Designing an antibody Fv against an SMI1/KNR4 family protein

A methionine sits between a glutamate and a histidine in a loop of our target, an SMI1/KNR4 family protein from Pseudomonadota, offering a greasy side chain among polar neighbours. Every structure and binding effect described here is computed, and none is measured.

Target sequence: MRRYHSHLGRDIVLTGGSARDLAPGQFGVLAIDGGAGGWSVVHKGPDGEVVELNNEMHFELPEEALGFVKELIGLMASEDPAA

Starting heavy and light chains: VH: EVQLQQSGPELVKPGASVKMSCKASGYNFTRHYLHWVKQKPGQGLEWIGYIRFKDGSTKYNEKFKGKATLTSDKSSSTAYMELSSLTSEDSAVYYCARMFRSYYWGQGTLVTVSA VL: DIVMTQSPATLSVTPGDRVSLSCRASQSLLLLIHWYRQKSHESPRLLIKYTKVSLSGIPSRFSGSGSGSDFTLSINSVEPEDVGVYYCQNALNPPYTFGSGTKLEIK

The predicted pose of the binder on its target:
Amino acid sequence: MRRYHSHLGRDIVLTGGSARDLAPGQFGVLAIDGGAGGWSVVHKGPDGEVVELNNEMHFELPEEALGFVKELIGLMASEDPAA
Amino acid sequence: EVQLQQSGPELVKPGASVKMSCKASGYNFTRHYLHWVKQKPGQGLEWIGYIRFKDGSTKYNEKFKGKATLTSDKSSSTAYMELSSLTSEDSAVYYCARMFRSYYWGQGTLVTVSA
Amino acid sequence: DIVMTQSPATLSVTPGDRVSLSCRASQSLLLLIHWYRQKSHESPRLLIKYTKVSLSGIPSRFSGSGSGSDFTLSINSVEPEDVGVYYCQNALNPPYTFGSGTKLEIK
Repeated sequence: MRRYHSHLGRDIVLTGGSARDLAPGQFGVLAIDGGAGGWSVVHKGPDGEVVELNNEMHFELPEEALGFVKELIGLMASEDPAA
Repeated sequence: EVQLQQSGPELVKPGASVKMSCKASGYNFTRHYLHWVKQKPGQGLEWIGYIRFKDGSTKYNEKFKGKATLTSDKSSSTAYMELSSLTSEDSAVYYCARMFRSYYWGQGTLVTVSA
Repeated sequence: DIVMTQSPATLSVTPGDRVSLSCRASQSLLLLIHWYRQKSHESPRLLIKYTKVSLSGIPSRFSGSGSGSDFTLSINSVEPEDVGVYYCQNALNPPYTFGSGTKLEIK
């Protein structure tokens, strides 16, 4: 089951499945072992390439992982270039 | 309030092993990763690896595989690092640290390898 | 392994100077870089996480910037207590490598 969150116009998908549940450009919060192994954070690029952002250092709670992604999205938004 | 207390300095001979400790207090350590860092005198920082208290899982910098072994004891809130087959290149201060989501460092354990 | 290249190796300054310390990564870090200061005979202290997020208690004269693989730690007006070695760290994926450091000293 996929859950959708939005932060500053960017999509975050919370899922018990895999990065296959993500569309290009989305962030994912992925359950490991149904959550018993923690939660990982990924980004799917525009070309479909998936980068794990905290590989092997999983969050214990999905709220922690979601909070990290929202913080990162906020930092990326502050890099908005002046034209 | 949060403390990482490391064991005292060690003077050891080449070829021996040494085991040092890092005791965590003042927080719920079972949810966290404990990192280890090497610093040779007058030199920079090298990441050795981490251990997760919850399940004892580890990750090593490939450079330190076979040299360093990380273990933990949940009942005493203590993590350990053992260095094997010591040479003069292992003479350094070794830090334990929480990184990335909370940021506390131990005071360091000095290891001196001397013939 | 991600290589972190810091420059300059040593920076000698006068109090009040504005300084910039460079850190370049061998690949993009998606803003996942940390900066530490280590004073003589002390453990490293985290100053800036995730490129530009200051930790509680860090003086406002410290700021971080950068994107992709090029990152900068800036000190707006150096004070004598800022003497030490500054390290950047890859925070994206293990091994979580450090740069070689920039030593900041007062003339």

Numbering runs sequentially along each chain, without any standard antibody scheme. Binder residues are marked heavy or light, and all others belong to the target. Each step mutates the current lead, the best design so far, and is ranked against it.

1. Q: What do heavy Y33L in CDR-H1 and light P94M in CDR-L3 do? A: The design ranks worse. Heavy Tyr33 hydrogen-bonds to the backbone of Glu56 and His58 and rests against Met57, while light Pro94 only grazes Asn55. Leucine cannot make those side-chain bonds, which may matter, but the mutant has no reliable pose to inspect.

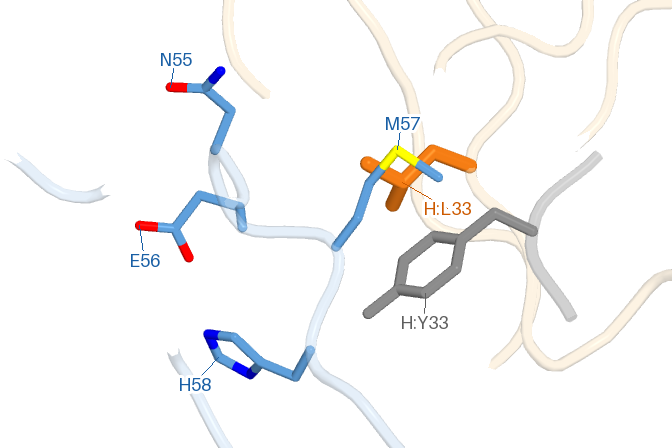
Heavy Y33L near Asn55, Glu56, Met57 and His58, with the old side chain gray, the new one orange and target residues blue. Here and below, any dashes link polar atoms that lie close in one sampled model; the text follows the consensus of the predictions, so the two can differ.

2. Q: How about heavy K54R and K59N, both in CDR-H2? A: This pair ranks worse. The original lysines form salt bridges, heavy Lys54 with Glu60 and heavy Lys59 with Glu56. Asparagine gives up a charge beside an acidic loop, a possible cost, though the model cannot place this mutant with confidence.

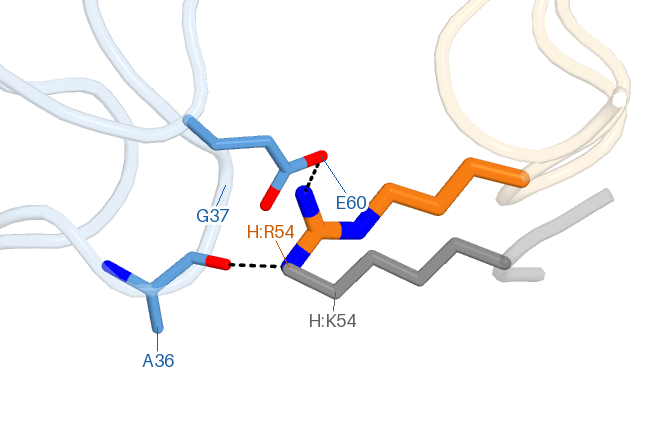
Heavy K54R with Ala36, Gly37 and Glu60.

3. Q: What follows from heavy Y33N with light L31V in CDR-L1? A: It ranks better and becomes the current lead. The pose shifts, and heavy Asn33 bonds to the backbone of Asn55 and Glu56, where tyrosine reached Glu56 and His58. A short amide plausibly suits close approach to a loop backbone. Light Val31 keeps leucine's contacts with Leu75 and Met76, and heavy Phe100 gains Asn54, Phe59 and Phe68. With so much moving, neither mutation earns sole credit.

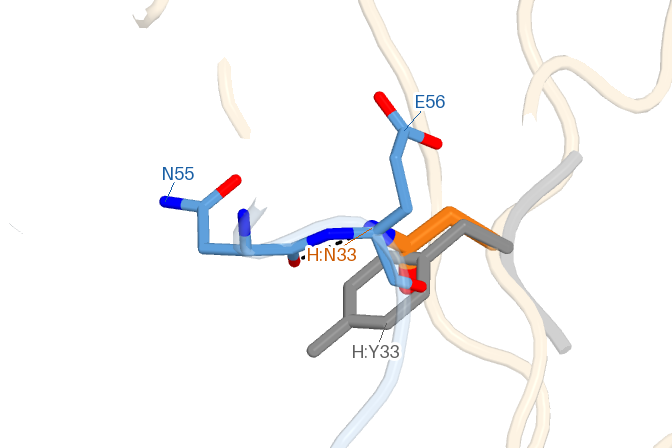
Heavy Y33N beside Asn55 and Glu56, with the old binder laid onto the new pose.

4. Q: Where do heavy R31K in CDR-H1 and light N93K in CDR-L3 take us? A: To a design that ranks better, so both carry forward. Heavy Lys31 keeps the salt bridge that arginine makes to Glu60 in this pose, and packs against Met57. Light Lys93 retains asparagine's contact with Val51 and adds a salt bridge to Glu49. That charge pairing is a plausible source of the gain, though it is not tested alone.

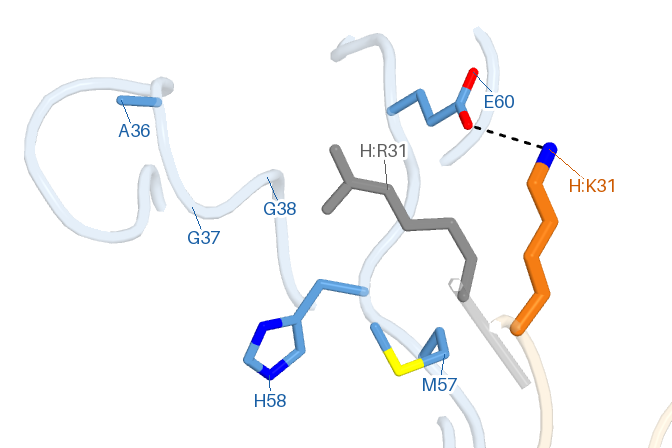
Heavy R31K with Met57, His58 and Glu60.

5. Q: What about light V53F in CDR-L2 with light Y96G in CDR-L3? A: Together they rank worse. Phenylalanine meets Leu75 just as valine does, while glycine loses tyrosine's faint touch on Asn55. Light Tyr50 also leaves Leu72. Extra bulk beside the helix or a loosened CDR-L3 could be responsible.

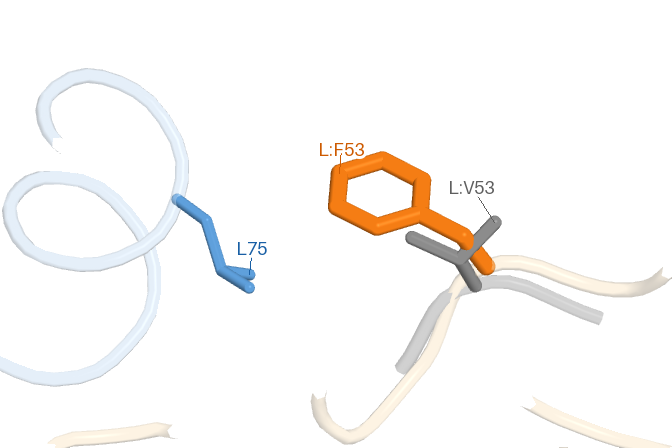
Light V53F beside Leu75.

6. Q: Suppose CDR-L1 takes light L30V and V31N? A: The result ranks far worse. In the current lead, light Leu30 lies against Phe27, His43 and Met76, and light Val31 against Leu75 and Met76. No dependable pose emerges for the mutant. Shortening one side chain and making the other polar probably suits this largely hydrophobic patch poorly.

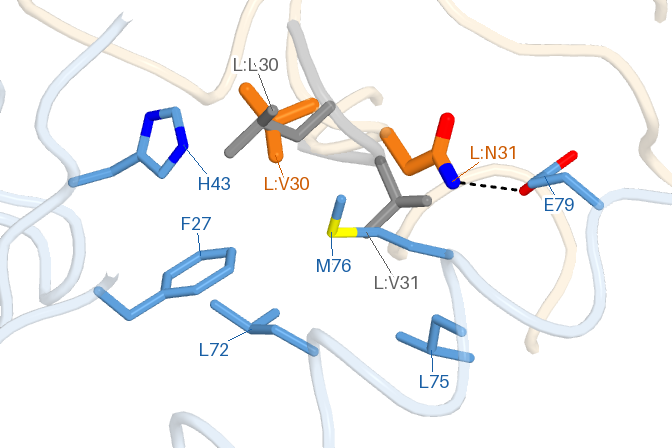
Light L30V and V31N with Phe27, His43, Leu75 and Met76.

7. Q: How does heavy M99G in CDR-H3 fare with light V31I? A: It ranks worse. Isoleucine covers Leu75 and Met76 as valine does, and heavy position 99 only brushes Glu56 either way. Heavy Lys31 trades Glu60 for Glu64, and heavy Phe100 leaves Asn54. These contacts offer no clear explanation.

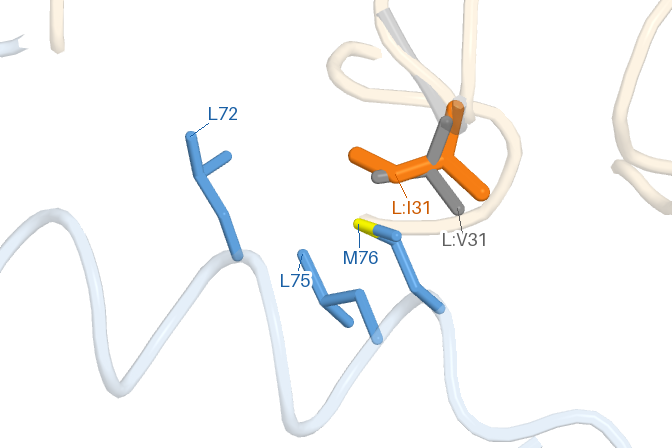
Light V31I with Leu72, Leu75 and Met76.

8. Q: What do tyrosines in CDR-H1 and CDR-H2, heavy H32Y and K54Y, bring? A: The design ranks about the same and is not kept. Heavy Tyr32 packs against Glu56 and Met57, which histidine only skims. Heavy Tyr54 reaches His58, whereas lysine has no lasting contact in the current lead. Added contact need not improve predicted binding.

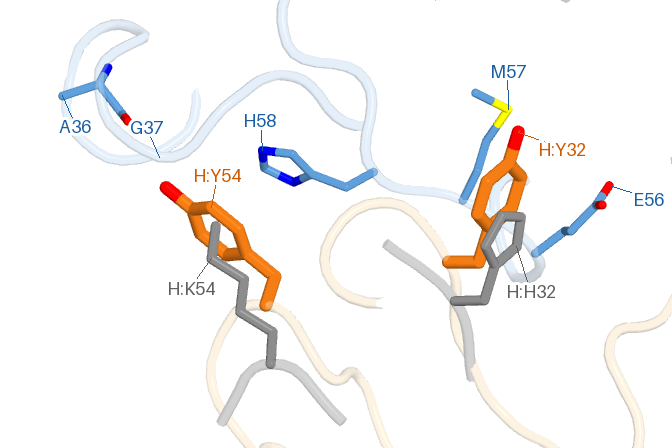
Heavy H32Y and K54Y with Glu56, Met57 and His58.

9. Q: And heavy N33S with light L30P? A: That combination ranks far worse. Serine still bonds to the Glu56 backbone but drops asparagine's bond to Asn55. Proline keeps Met76 but loses leucine's contacts with Phe27 and His43, and light Leu92 leaves Val51. Together with step 6, this suggests light position 30 needs reach, although serine may share the blame.

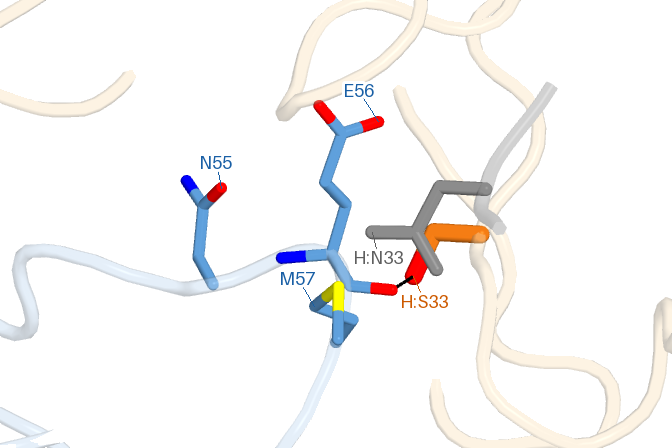
Heavy N33S with Asn55, Glu56 and Met57.

10. Q: What happens when heavy K54Y accompanies light T51A in CDR-L2? A: The ranking holds about level, and the current lead stays. Neither lysine nor tyrosine at heavy position 54 holds a steady contact here. Alanine loses threonine's packing against Glu79, so that contact looks dispensable, or is offset by gains along Asn55 and Glu56.

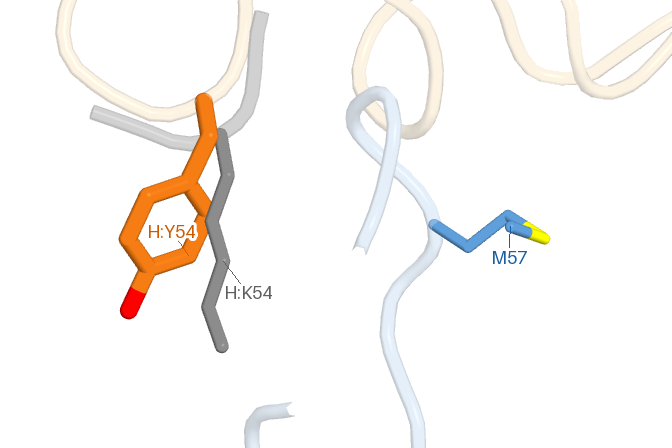
Heavy K54Y with Met57.

11. Q: What if heavy K54Y comes with light K93Q? A: This version ranks worse. Tyrosine touches His58 and bonds to the Ala36 backbone. Glutamine keeps lysine's contact with Val51 but loses the Glu49 salt bridge. Since heavy K54Y appears in two level results, the missing charge is the likelier cause.

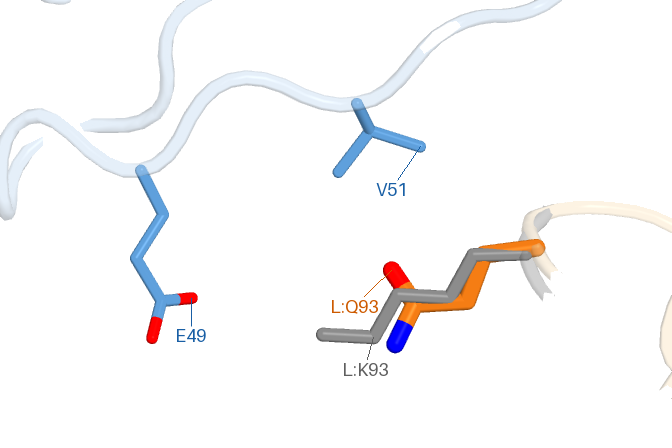
Light K93Q with Glu49 and Val51.

12. Q: How do light V53Y in CDR-L2 and light L92M in CDR-L3 compare? A: They rank worse. Tyrosine gives up valine's packing on Leu75 and merely grazes Glu71. Methionine exchanges leucine's steady contact with Val51 for glancing ones with Val51, Glu52 and Leu53. Looser hydrophobic packing at either position could explain the drop.

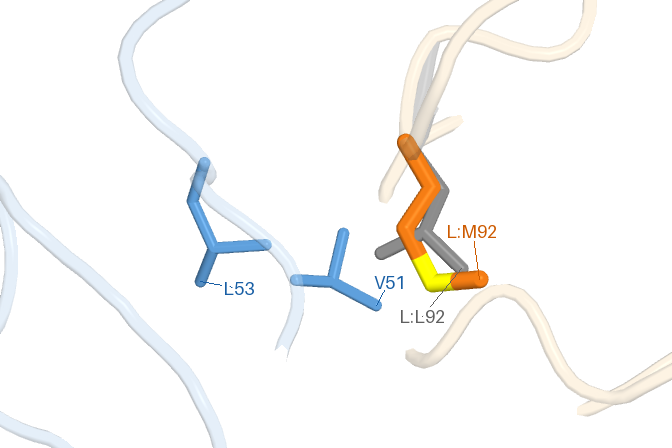
Light L92M with Val51 and Leu53.

13. Q: What comes of heavy R101L in CDR-H3 with light L30Y? A: It ranks about the same and is set aside. Heavy position 101 has no stable contact before or after. Light Tyr30 loses Phe27, keeps His43 and Met76, adds Val51 and Leu53, and hydrogen-bonds to His43. A large ring seems tolerated, though the lost salt bridge between light Lys93 and Glu49 may offset its gains.

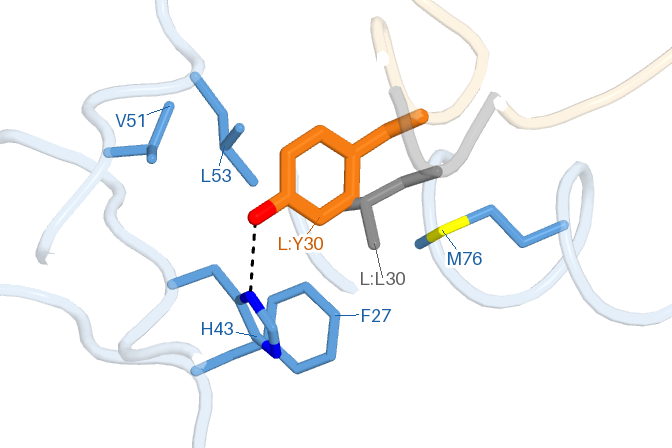
Light L30Y with Phe27, His43, Val51, Leu53 and Met76.

14. Q: What do isoleucines in CDR-L1 and CDR-L3, light L32I and Y96I, change? A: The design ranks worse. Light Ile32 meets Leu53 and Leu72 as leucine does, and light position 96 still only brushes Asn55. The contacts do not explain the loss, though this step and step 5 both remove light Tyr96, which might support the binder's own structure.

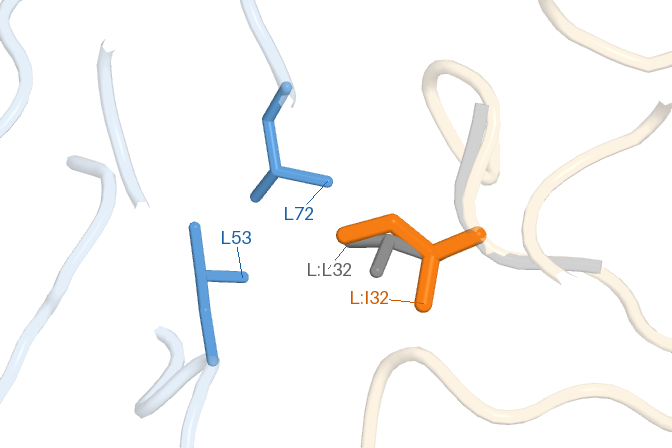
Light L32I with Leu53 and Leu72.

15. Q: What is the effect of heavy F100G in CDR-H3 with light L92Y? A: The pair ranks better and gives a new current lead. Glycine surrenders phenylalanine's packing on Asn54 and Glu56. Light Tyr92 keeps leucine's Val51 contact, adds Leu53 and His43, and hydrogen-bonds to His43. A ring with a hydroxyl suits this mix of greasy and polar groups. Glycine may also make room for the target loop, so the credit stays shared.

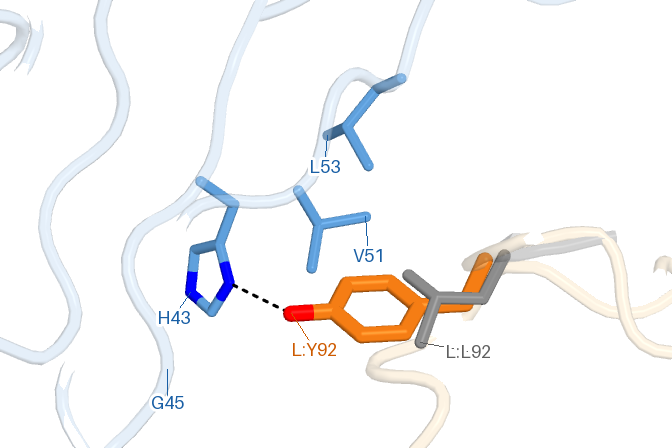
Light L92Y with His43, Gly45, Val51 and Leu53.

16. Q: How about heavy Y103W in CDR-H3 with light K93E? A: It ranks worse. Tryptophan loses tyrosine's packing and hydrogen bond with Glu56, and light His34 loses its bond to Glu56 too. Light Glu93 still touches Val51 but puts a negative charge beside Glu49, replacing a salt bridge with likely repulsion. Either mutation could hurt.

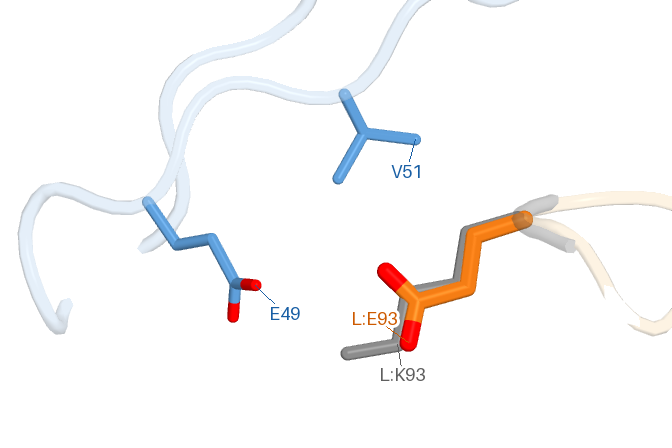
Light K93E with Glu49 and Val51.

17. Q: What do heavy L34M in CDR-H1 and heavy M99G produce? A: The design ranks about level and is not adopted. Heavy position 34 has no persistent target contact either way. Glycine loses most of methionine's packing on Glu56, while the heavy Gly100 backbone gains a bond to that residue. This hints that light V31I causes the drop in step 7, though the leads differ.

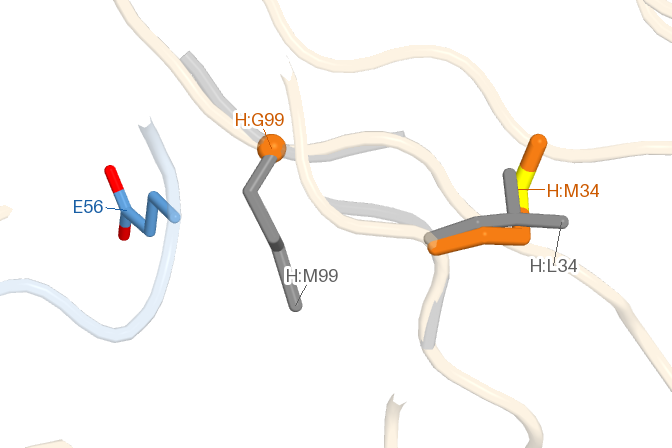
Heavy M99G and L34M with Glu56.

18. Q: What about heavy H32I in CDR-H1 with light K52R in CDR-L2? A: These mutations rank worse. Isoleucine loses histidine's contact with Met57, and heavy Lys31 and Asn33 lose backbone bonds to the target loop. Arginine holds Leu75 and Ser78 but lacks lysine's salt bridge to Glu79. Keeping a charge does not guarantee keeping its partner, and either loss may count.

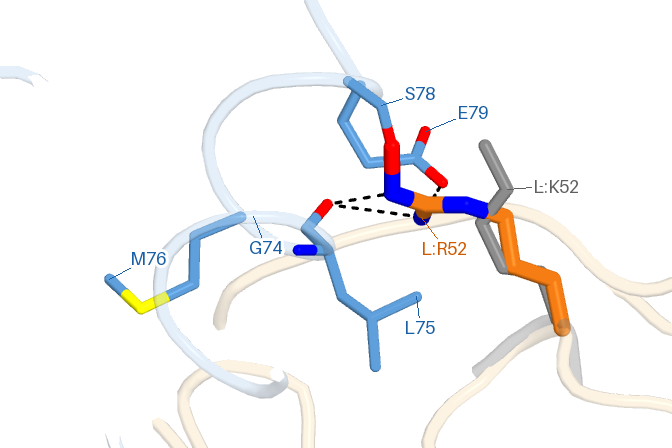
Light K52R with Leu75, Ser78 and Glu79.

The best design is the one from step 15, carrying heavy R31K, Y33N and F100G with light L31V, L92Y and N93K. It ranks far better than the start, and its predicted interface is moderately confident.

Final sequences: VH: EVQLQQSGPELVKPGASVKMSCKASGYNFTKHNLHWVKQKPGQGLEWIGYIRFKDGSTKYNEKFKGKATLTSDKSSSTAYMELSSLTSEDSAVYYCARMGRSYYWGQGTLVTVSA VL: DIVMTQSPATLSVTPGDRVSLSCRASQSLLVLIHWYRQKSHESPRLLIKYTKVSLSGIPSRFSGSGSGSDFTLSINSVEPEDVGVYYCQNAYKPPYTFGSGTKLEIK

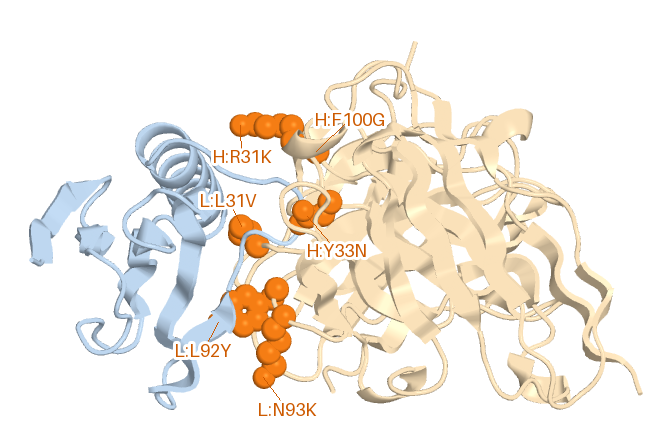
The final complex, with the target pale blue, the binder pale orange and side chains that differ from the start as orange spheres.

What does this target want from a binder? Since every step pairs mutations, the preferences are inferences. Along the loop from Asn55 to His58, the predictions favor hydrogen-bonding partners: heavy Asn33 for the backbone, and heavy Tyr103, light His34 and light Tyr50 for Glu56. Heavy Lys31 and His32 cover Met57.

On the hydrophobic surface they favor a long or large side chain at light position 30, compact valines at light 31 and 53 against Leu75, leucine at light 32, and tyrosine at light 92 across His43, Val51 and Leu53. Around the acidic edges they favor lysines: light 93 for Glu49, light 52 for Glu79, and heavy 31 for Glu60 or Glu64.

The predictions argue against short or polar replacements at light 30 and 31, rings at light 53, neutral or acidic residues facing Glu49, and removing light Tyr96.